Engineer: How does a binder grip a patch made largely of alanines, with a few aromatic rings and several acidic residues? Small side chains offer little to hold, and carboxylates are costly to bury. That is the problem at this mostly helical site on an antibiotic biosynthesis monooxygenase from Hyphomicrobiales.

The target sequence is: MTEALEIVTFRLKPGKTAGFAAAFAAANEPVSDWLRRQPGFLSRHLAERGNSWIDVVRWQSREDAQAAAEKIMAEIGDYAAFQAIDPESIDMSHALVIASA

The starting design, a 94-residue minibinder, is: SLEELRRQARRMVRKVREFLEAARRAGGSPEALREVKREFRRVLLEEAKHVDPDLAEVYEFFADPIDQVKSYADAQEYARQVVRAIDRVVRGRE

Co-folded model of the target and the binder:
Amino acid sequence: MTEALEIVTFRLKPGKTAGFAAAFAAANEPVSDWLRRQPGFLSRHLAERGNSWIDVVRWQSREDAQAAAEKIMAEIGDYAAFQAIDPESIDMSHALVIASA
Amino acid sequence: SLEELRRQARRMVRKVREFLEAARRAGGSPEALREVKREFRRVLLEEAKHVDPDLAEVYEFFADPIDQVKSYADAQEYARQVVRAIDRVVRGRE
Repeated sequence: MTEALEIVTFRLKPGKTAGFAAAFAAANEPVSDWLRRQPGFLSRHLAERGNSWIDVVRWQSREDAQAAAEKIMAEIGDYAAFQAIDPESIDMSHALVIASA
Repeated sequence: SLEELRRQARRMVRKVREFLEAARRAGGSPEALREVKREFRRVLLEEAKHVDPDLAEVYEFFADPIDQVKSYADAQEYARQVVRAIDRVVRGRE
């Protein structure tokens, strides 16, 4: 079974600023809790990069990542964390892990 | 100053607790809950005018998401996030 990375990049809606990070991190706690309950979840790193954000989730398999992605918005799409994100800026991709240290 | 930041933070935590109590008292009444939410949104935005900029951004962040609070359980989770965000601002300054 080959581990997979799920890589999501996005920007915030206009008007959101740098003091935002504390609120966004706190709003992401229930999102991380939901992810931890999903089959195959291994780890999550949510990071700020300039005016964009990178969310990297490591999964036990690509199939596990896809299963979670198919239901996340229906189950928790109304969480505060998602209110701040510009939905047109969201990019999601998957990569197979071939080496790790 | 850090002391002033902590004072501002504690004041809002008290207001969050008042919001939670009001939401609990609303009982299952959607009308009562809507009034509680309207009042707390006003409190957040008014406080944002008079506090440390990092706290102000927390309060402004949470002003709109209150719309998704439909129950006391939702109010509890919302309140937890607000308090956690405040705590992160304070600890980040220490």

Analyst: Every structure and binding change here comes from computation, not measurement. Each trial makes a substitution in the best design so far, the baseline.

Engineer: The binder's Phe62, on helix 3, rests against the target's Ala23. Is Phe62Ala predicted to compromise binding relative to the starting design?

Analyst: Yes, severely. The model finds no reliable placement for the binder. The ring probably fills space over the target's small side chains that a methyl group cannot reach. Phe62 stays.

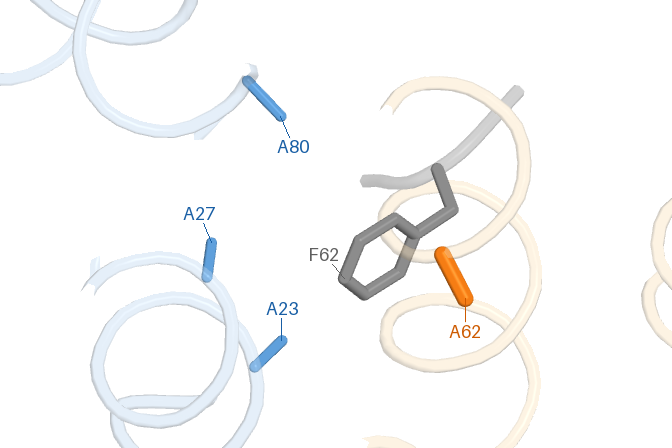
Phe62Ala beside target Ala23, Ala27 and Ala80, with the old side chain gray, the new one orange and target residues blue. These views use one predicted model apiece and draw its polar contacts as dashes; the text follows the consensus of the predictions, so the two can differ.

Engineer: Binder Val89, on helix 4, only grazes target Ala22. Explain briefly how Val89Asn changes binding.

Analyst: It erodes predicted binding, so valine stays. Asparagine brushes target Gly19 and Ala22, perhaps losing some hydration without gaining a hydrogen bond in return.

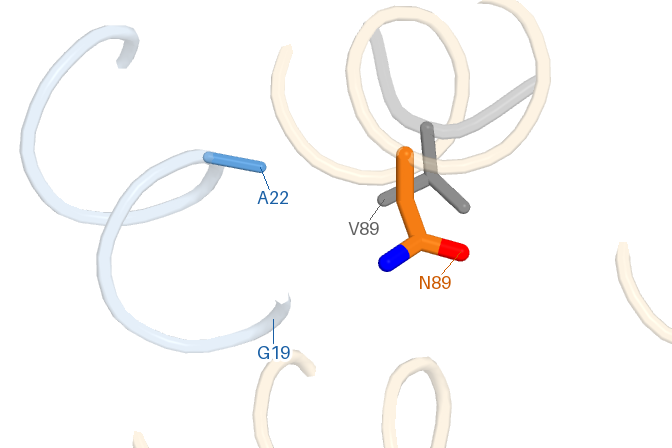
Val89Asn with target Gly19 and Ala22.

Engineer: Glu39, on binder helix 2, has no persistent contact with the target. Would Glu39Ala disrupt binding?

Analyst: No, it enhances predicted binding, and Glu39Ala enters the baseline. Alanine makes no lasting contact either, so the interface contacts do not explain the gain.

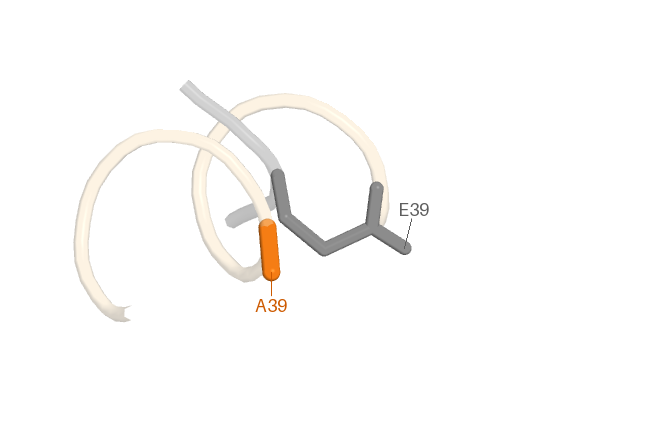
Glu39Ala, with no target residue near enough to draw.

Engineer: Asp54, on binder helix 3, lies against target Ala18 and Gly19 and hydrogen-bonds to the Gly19 backbone. True or false: the Asp54Asn variant binds less tightly than the baseline.

Analyst: False; computed binding is roughly equal. Asparagine hydrogen-bonds to target Thr17 and the backbone of Ala18 and Gly19, while binder Arg80 loses a salt bridge to target Asp33. These changes may offset each other. Asp54 stays.

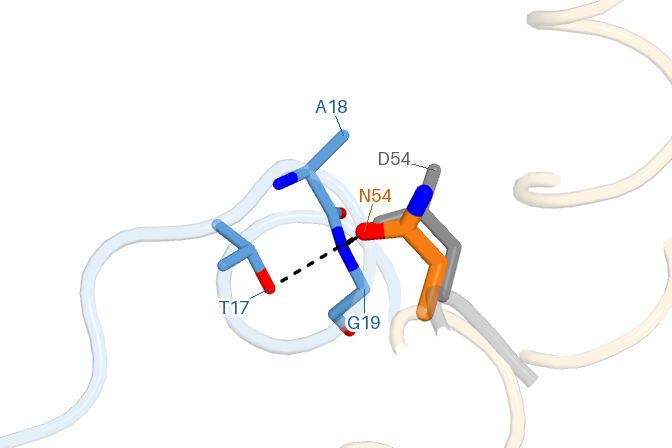
Asp54Asn with target Thr17, Ala18 and Gly19.

Engineer: Phe61, on binder helix 3, nestles among target Phe20, Ala23, Phe24, Ala27 and Ala84. In the model, does Phe61Arg tighten or loosen the complex?

Analyst: It loosens the modelled complex greatly, leaving no dependable arrangement. These nonpolar surroundings suit an aromatic ring and probably cannot compensate for burying a charge. Phe61 stays.

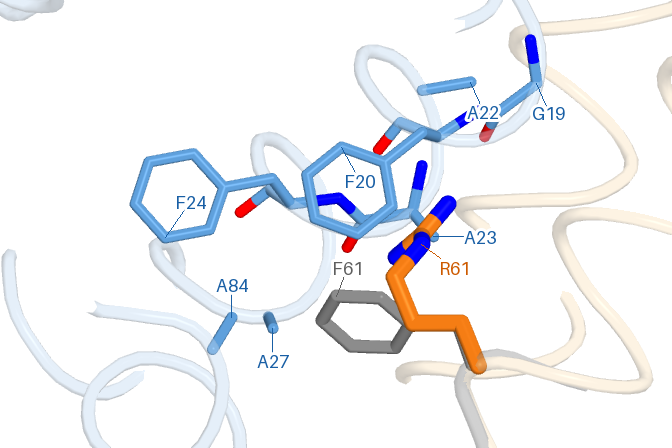
Phe61Arg with target Phe20, Ala23, Phe24, Ala27 and Ala84.

Engineer: Glu77, on binder helix 4, leans on target Pro30. Does Glu77Arg compromise binding relative to the baseline?

Analyst: No, it is a predicted improvement and carries forward. Arginine forms a salt bridge with target Asp78 and a hydrogen bond to the backbone of target Glu75. A positive charge seems to suit this acidic stretch, even though binder Arg80 gives up salt bridges to target Glu29 and Asp33.

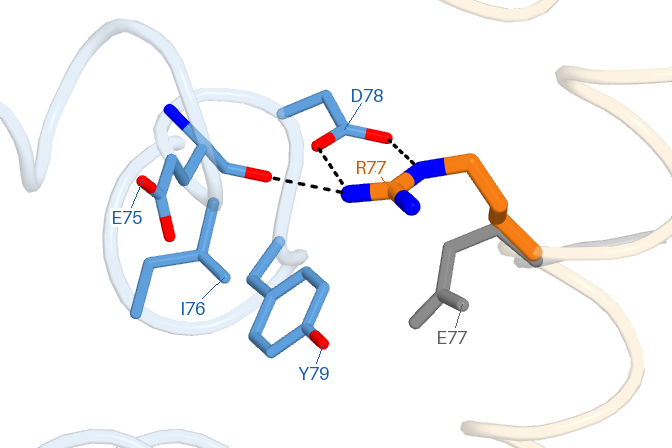
Glu77Arg with target Glu75, Ile76, Asp78 and Tyr79.

Engineer: Arg88, on binder helix 4, lies along target Ala25, Ala26 and Glu29, forming a salt bridge with that glutamate. How does Arg88Tyr change binding?

Analyst: It boosts predicted binding and joins the baseline. Tyrosine covers the same residues without the salt bridge, and its flat ring may fit the alanines better. Binder Ala85 also gains contact with target Ala26, although binder Arg84 now sits near the like charge of target Arg36.

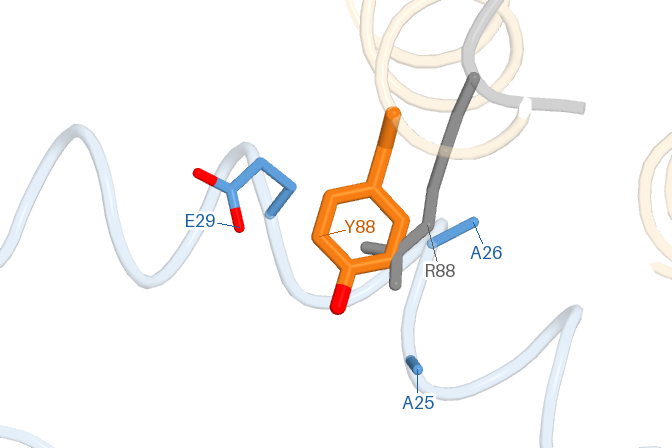
Arg88Tyr with target Ala25, Ala26 and Glu29.

Engineer: With that tyrosine over target Ala25, Ala26 and Glu29, would Tyr88Phe disrupt binding?

Analyst: No, modelled binding looks undisturbed. Phenylalanine meets the same residues, suggesting that the ring does the work and the hydroxyl adds little. The baseline keeps Tyr88.

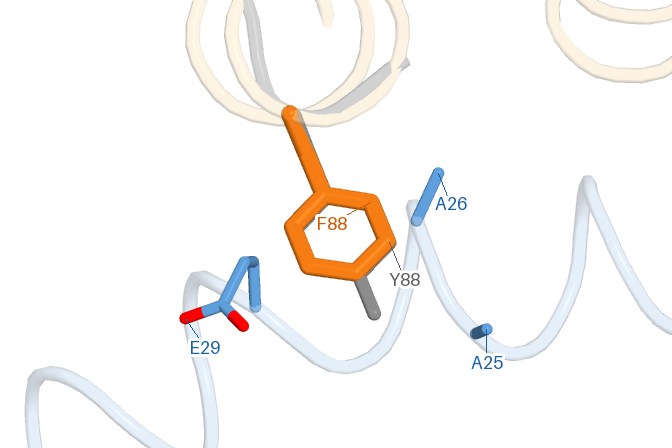
Tyr88Phe with target Ala25, Ala26 and Glu29.

Engineer: Glu57, on binder helix 3, now touches target Phe20 and Ala23 and hydrogen-bonds to the backbone of Ala22 and Ala23. True or false: the Glu57Phe variant binds less tightly than the baseline.

Analyst: True, it is predicted to bind far less tightly. The binder shifts, setting the ring against target Thr17, Gly19 and Phe20. Some contacts form elsewhere, but binder Val58 leaves target Ala23, and binder Phe61 and Phe62 leave target Ala80. The glutamate's hydrogen bonds, which phenylalanine cannot make, may help position the helix. Glu57 stays.

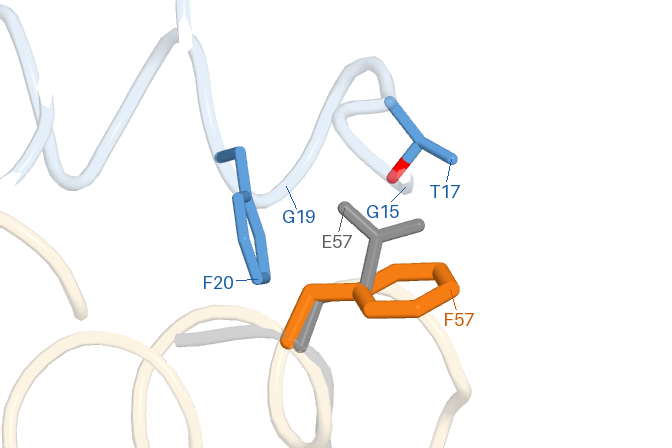
Glu57Phe with target Gly15, Thr17, Gly19 and Phe20.

Engineer: Binder Arg77 pairs with target Asp78 and bonds to the Glu75 backbone. Does Arg77Asn tighten or loosen the modelled complex?

Analyst: It loosens it, so arginine stays. Asparagine only skims target Asp78 and Tyr79. It lacks the charge for the salt bridge and appears to gain nothing in exchange.

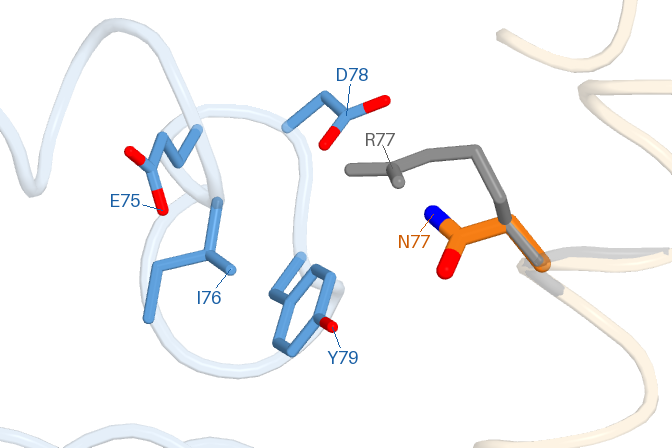
Arg77Asn with target Glu75, Ile76, Asp78 and Tyr79.

Engineer: Ala85, on binder helix 4, sits against target Ala26. Does Ala85Met compromise binding relative to the baseline?

Analyst: Yes, predicted binding falls sharply, and the binder's placement becomes uncertain. The helices probably approach too closely here to admit a longer side chain. Ala85 stays.

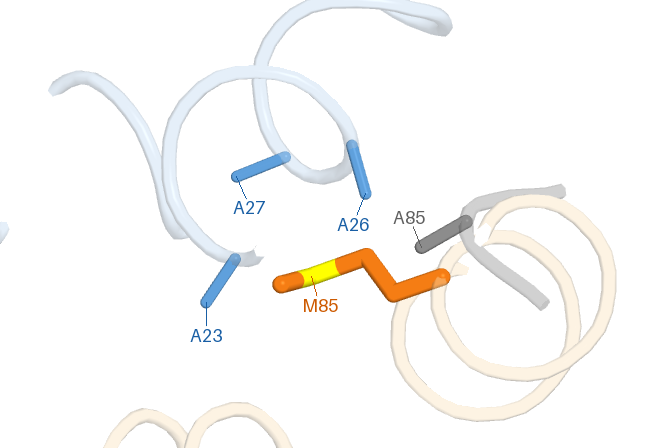
Ala85Met with target Ala23, Ala26 and Ala27.

Engineer: Arg77Thr replaces the binder arginine that reaches target Asp78 and the Glu75 backbone. Explain briefly what it does to binding.

Analyst: It leaves predicted binding about as it is. Threonine holds no steady contact, and the binder shifts. Its Asp54 gains hydrogen bonds to target Thr17 and the Gly19 backbone, while its Glu57 loses those to target Ala22 and Ala23. That rearrangement may compensate, so neither the salt bridge nor those glutamate bonds appear indispensable. Arg77 stays.

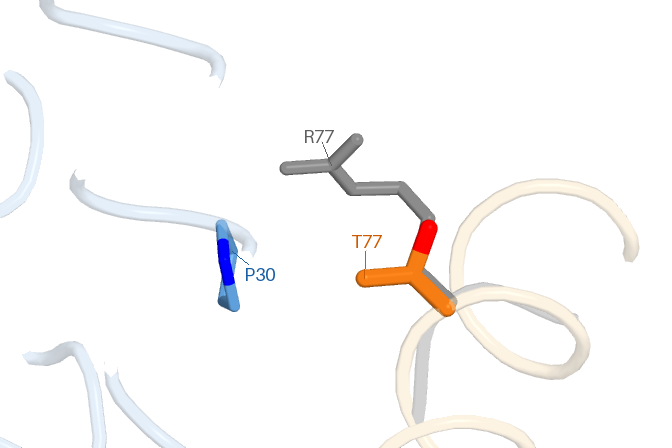
Arg77Thr with target Pro30.

Engineer: Glu60, on binder helix 3, makes only glancing contact with target Phe20. Would Glu60Asp disrupt binding?

Analyst: No, computed binding looks much the same. The shorter aspartate keeps the charge and has no lasting target contact, which suggests a peripheral position. Glu60 stays.

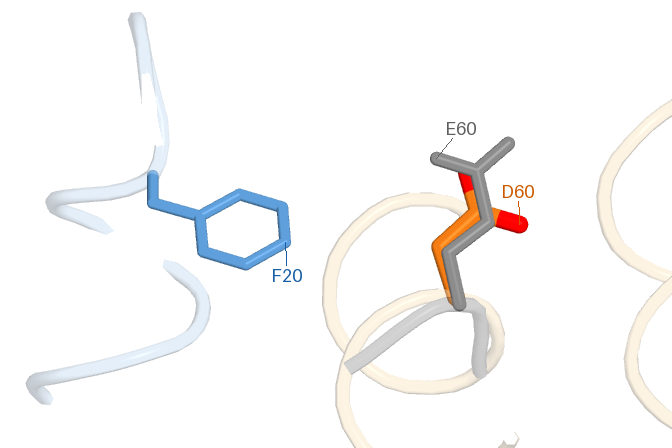
Glu60Asp with target Phe20.

Engineer: Arg77Glu restores the binder's original residue where arginine engages target Asp78 and the Glu75 backbone. True or false: this variant binds less tightly than the baseline.

Analyst: True, predicted binding is much weaker, and arginine stays. Glutamate finds no stable partner. Repulsion from the target's acidic stretch could explain why it fares worse than neutral asparagine or threonine.

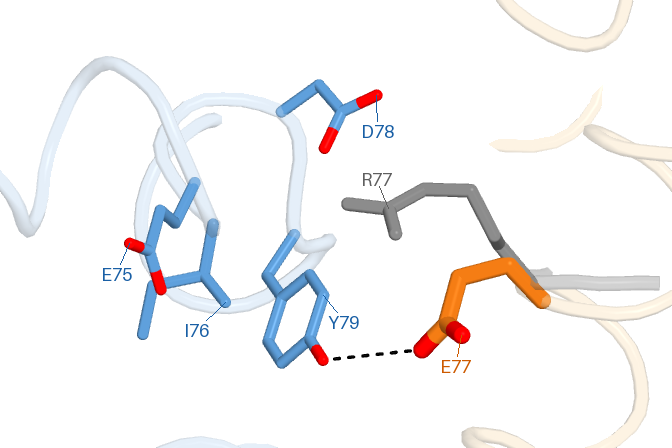
Arg77Glu with target Glu75, Ile76, Asp78 and Tyr79.

Engineer: Gln81, on binder helix 4, contacts target Pro30 and Tyr79 and hydrogen-bonds to the backbone of target Ala80. In the model, does Gln81Lys tighten or loosen the complex?

Analyst: It loosens the modelled complex drastically, and no credible docking emerges. Lysine probably brings a charge into a sheltered, largely nonpolar spot. Gln81 stays.

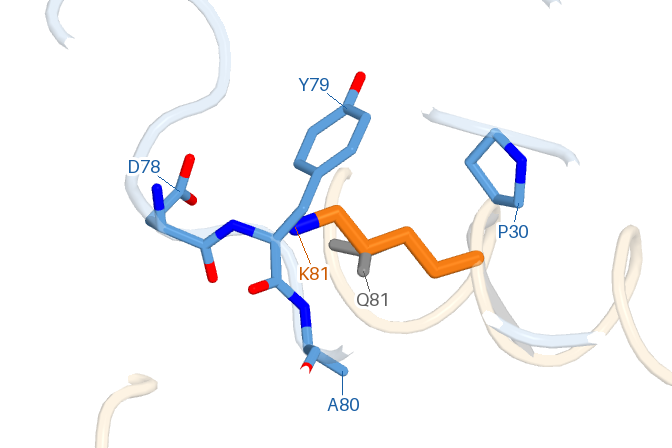
Gln81Lys with target Pro30, Asp78, Tyr79 and Ala80.

Engineer: Take the same glutamine, against target Pro30, Tyr79 and Ala80. Does Gln81Met compromise binding?

Analyst: No, it roughly matches the baseline in the prediction. Methionine settles on target Ala26, Ala27 and Pro30 as the binder shifts, again trading hydrogen bonds from its Glu57 for ones from its Asp54. Nonpolar packing seems able to stand in for the glutamine's hydrogen bond, which points to charge as lysine's problem. Gln81 stays.

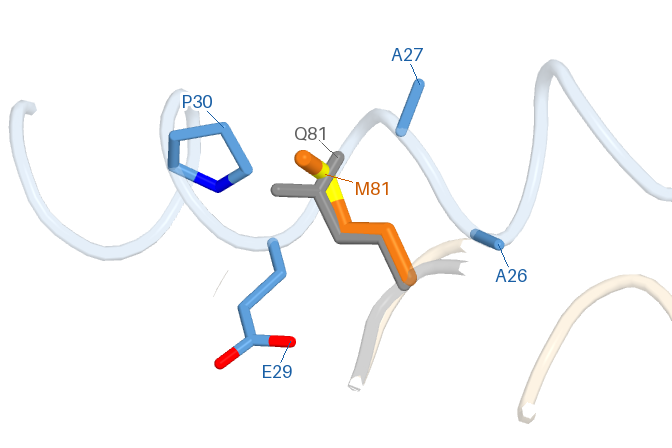
Gln81Met with target Ala26, Ala27, Glu29 and Pro30.

Engineer: Binder Ala85 touches target Ala26. How does Ala85Arg change binding?

Analyst: It erodes predicted binding severely, with no well-defined complex. Arginine likely crowds the close approach between helices and adds a charge besides. Alanine stays.

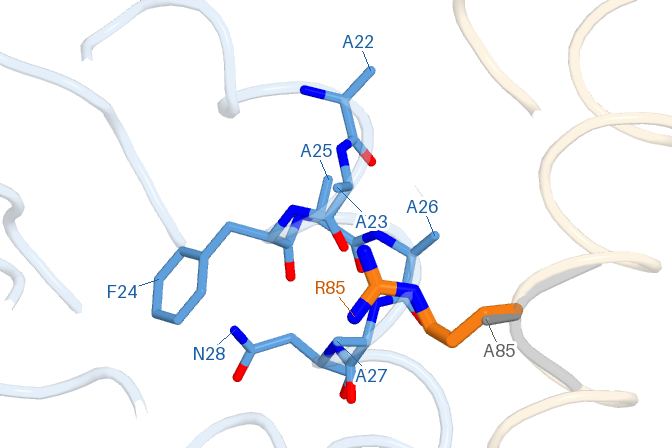
Ala85Arg with the target stretch from Ala22 to Asn28.

Engineer: Would Ala85Tyr, at that same contact with target Ala26, disrupt binding?

Analyst: Yes, modelled binding is badly disrupted, and the binder cannot be placed with confidence. Flexible, charged and aromatic replacements all fare poorly, so size is the likeliest common cause. Ala85 stays.

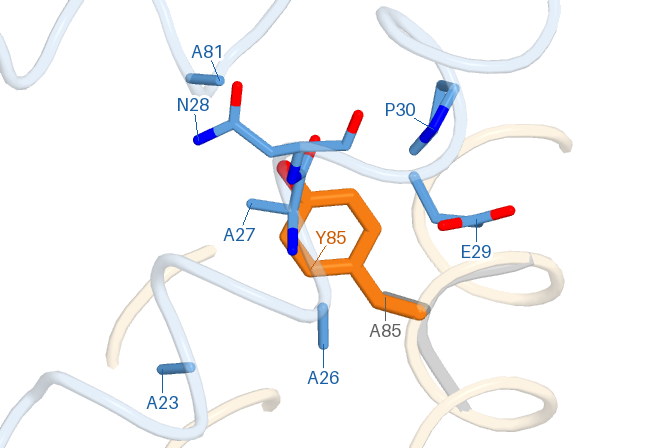
Ala85Tyr with target Ala23, Ala26, Ala27, Glu29 and Pro30.

Engineer: Which design comes out best overall?

Analyst: The one carrying Glu39Ala, Glu77Arg and Arg88Tyr. It is predicted to bind far better than the start, and its interface is modelled with confidence.

Its sequence is: SLEELRRQARRMVRKVREFLEAARRAGGSPEALREVKRAFRRVLLEEAKHVDPDLAEVYEFFADPIDQVKSYADAQRYARQVVRAIDYVVRGRE

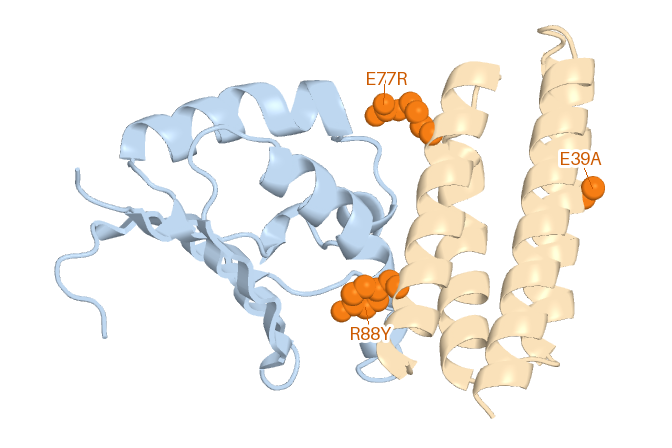
The whole final complex, with the target pale blue, the binder pale orange and side chains that differ from the start as orange spheres.

Engineer: What does this target want from a binder?

Analyst: The predictions favor aromatic rings from helices 3 and 4 laid over the alanine-rich surface. Binder Phe61 sits by target Phe20 and Phe24, binder Phe62 covers target Ala27 and Ala80, and either tyrosine or phenylalanine at binder position 88 covers target Ala25 and Ala26. They also favor a small residue at binder position 85 and an uncharged one, glutamine or methionine, at 81.

Around that core, they favor glutamate at binder position 57, near the target's backbone, and arginine at 77, facing target Asp78, although threonine does about as well with a shifted binder. Binder Arg84 forms salt bridges with target Glu29 and Asp33, but no trial tests it. The binder changes they disfavor most are bulk at 85, positive charge at 61 or 81, negative charge at 77, phenylalanine at 57 and loss of the ring at 62.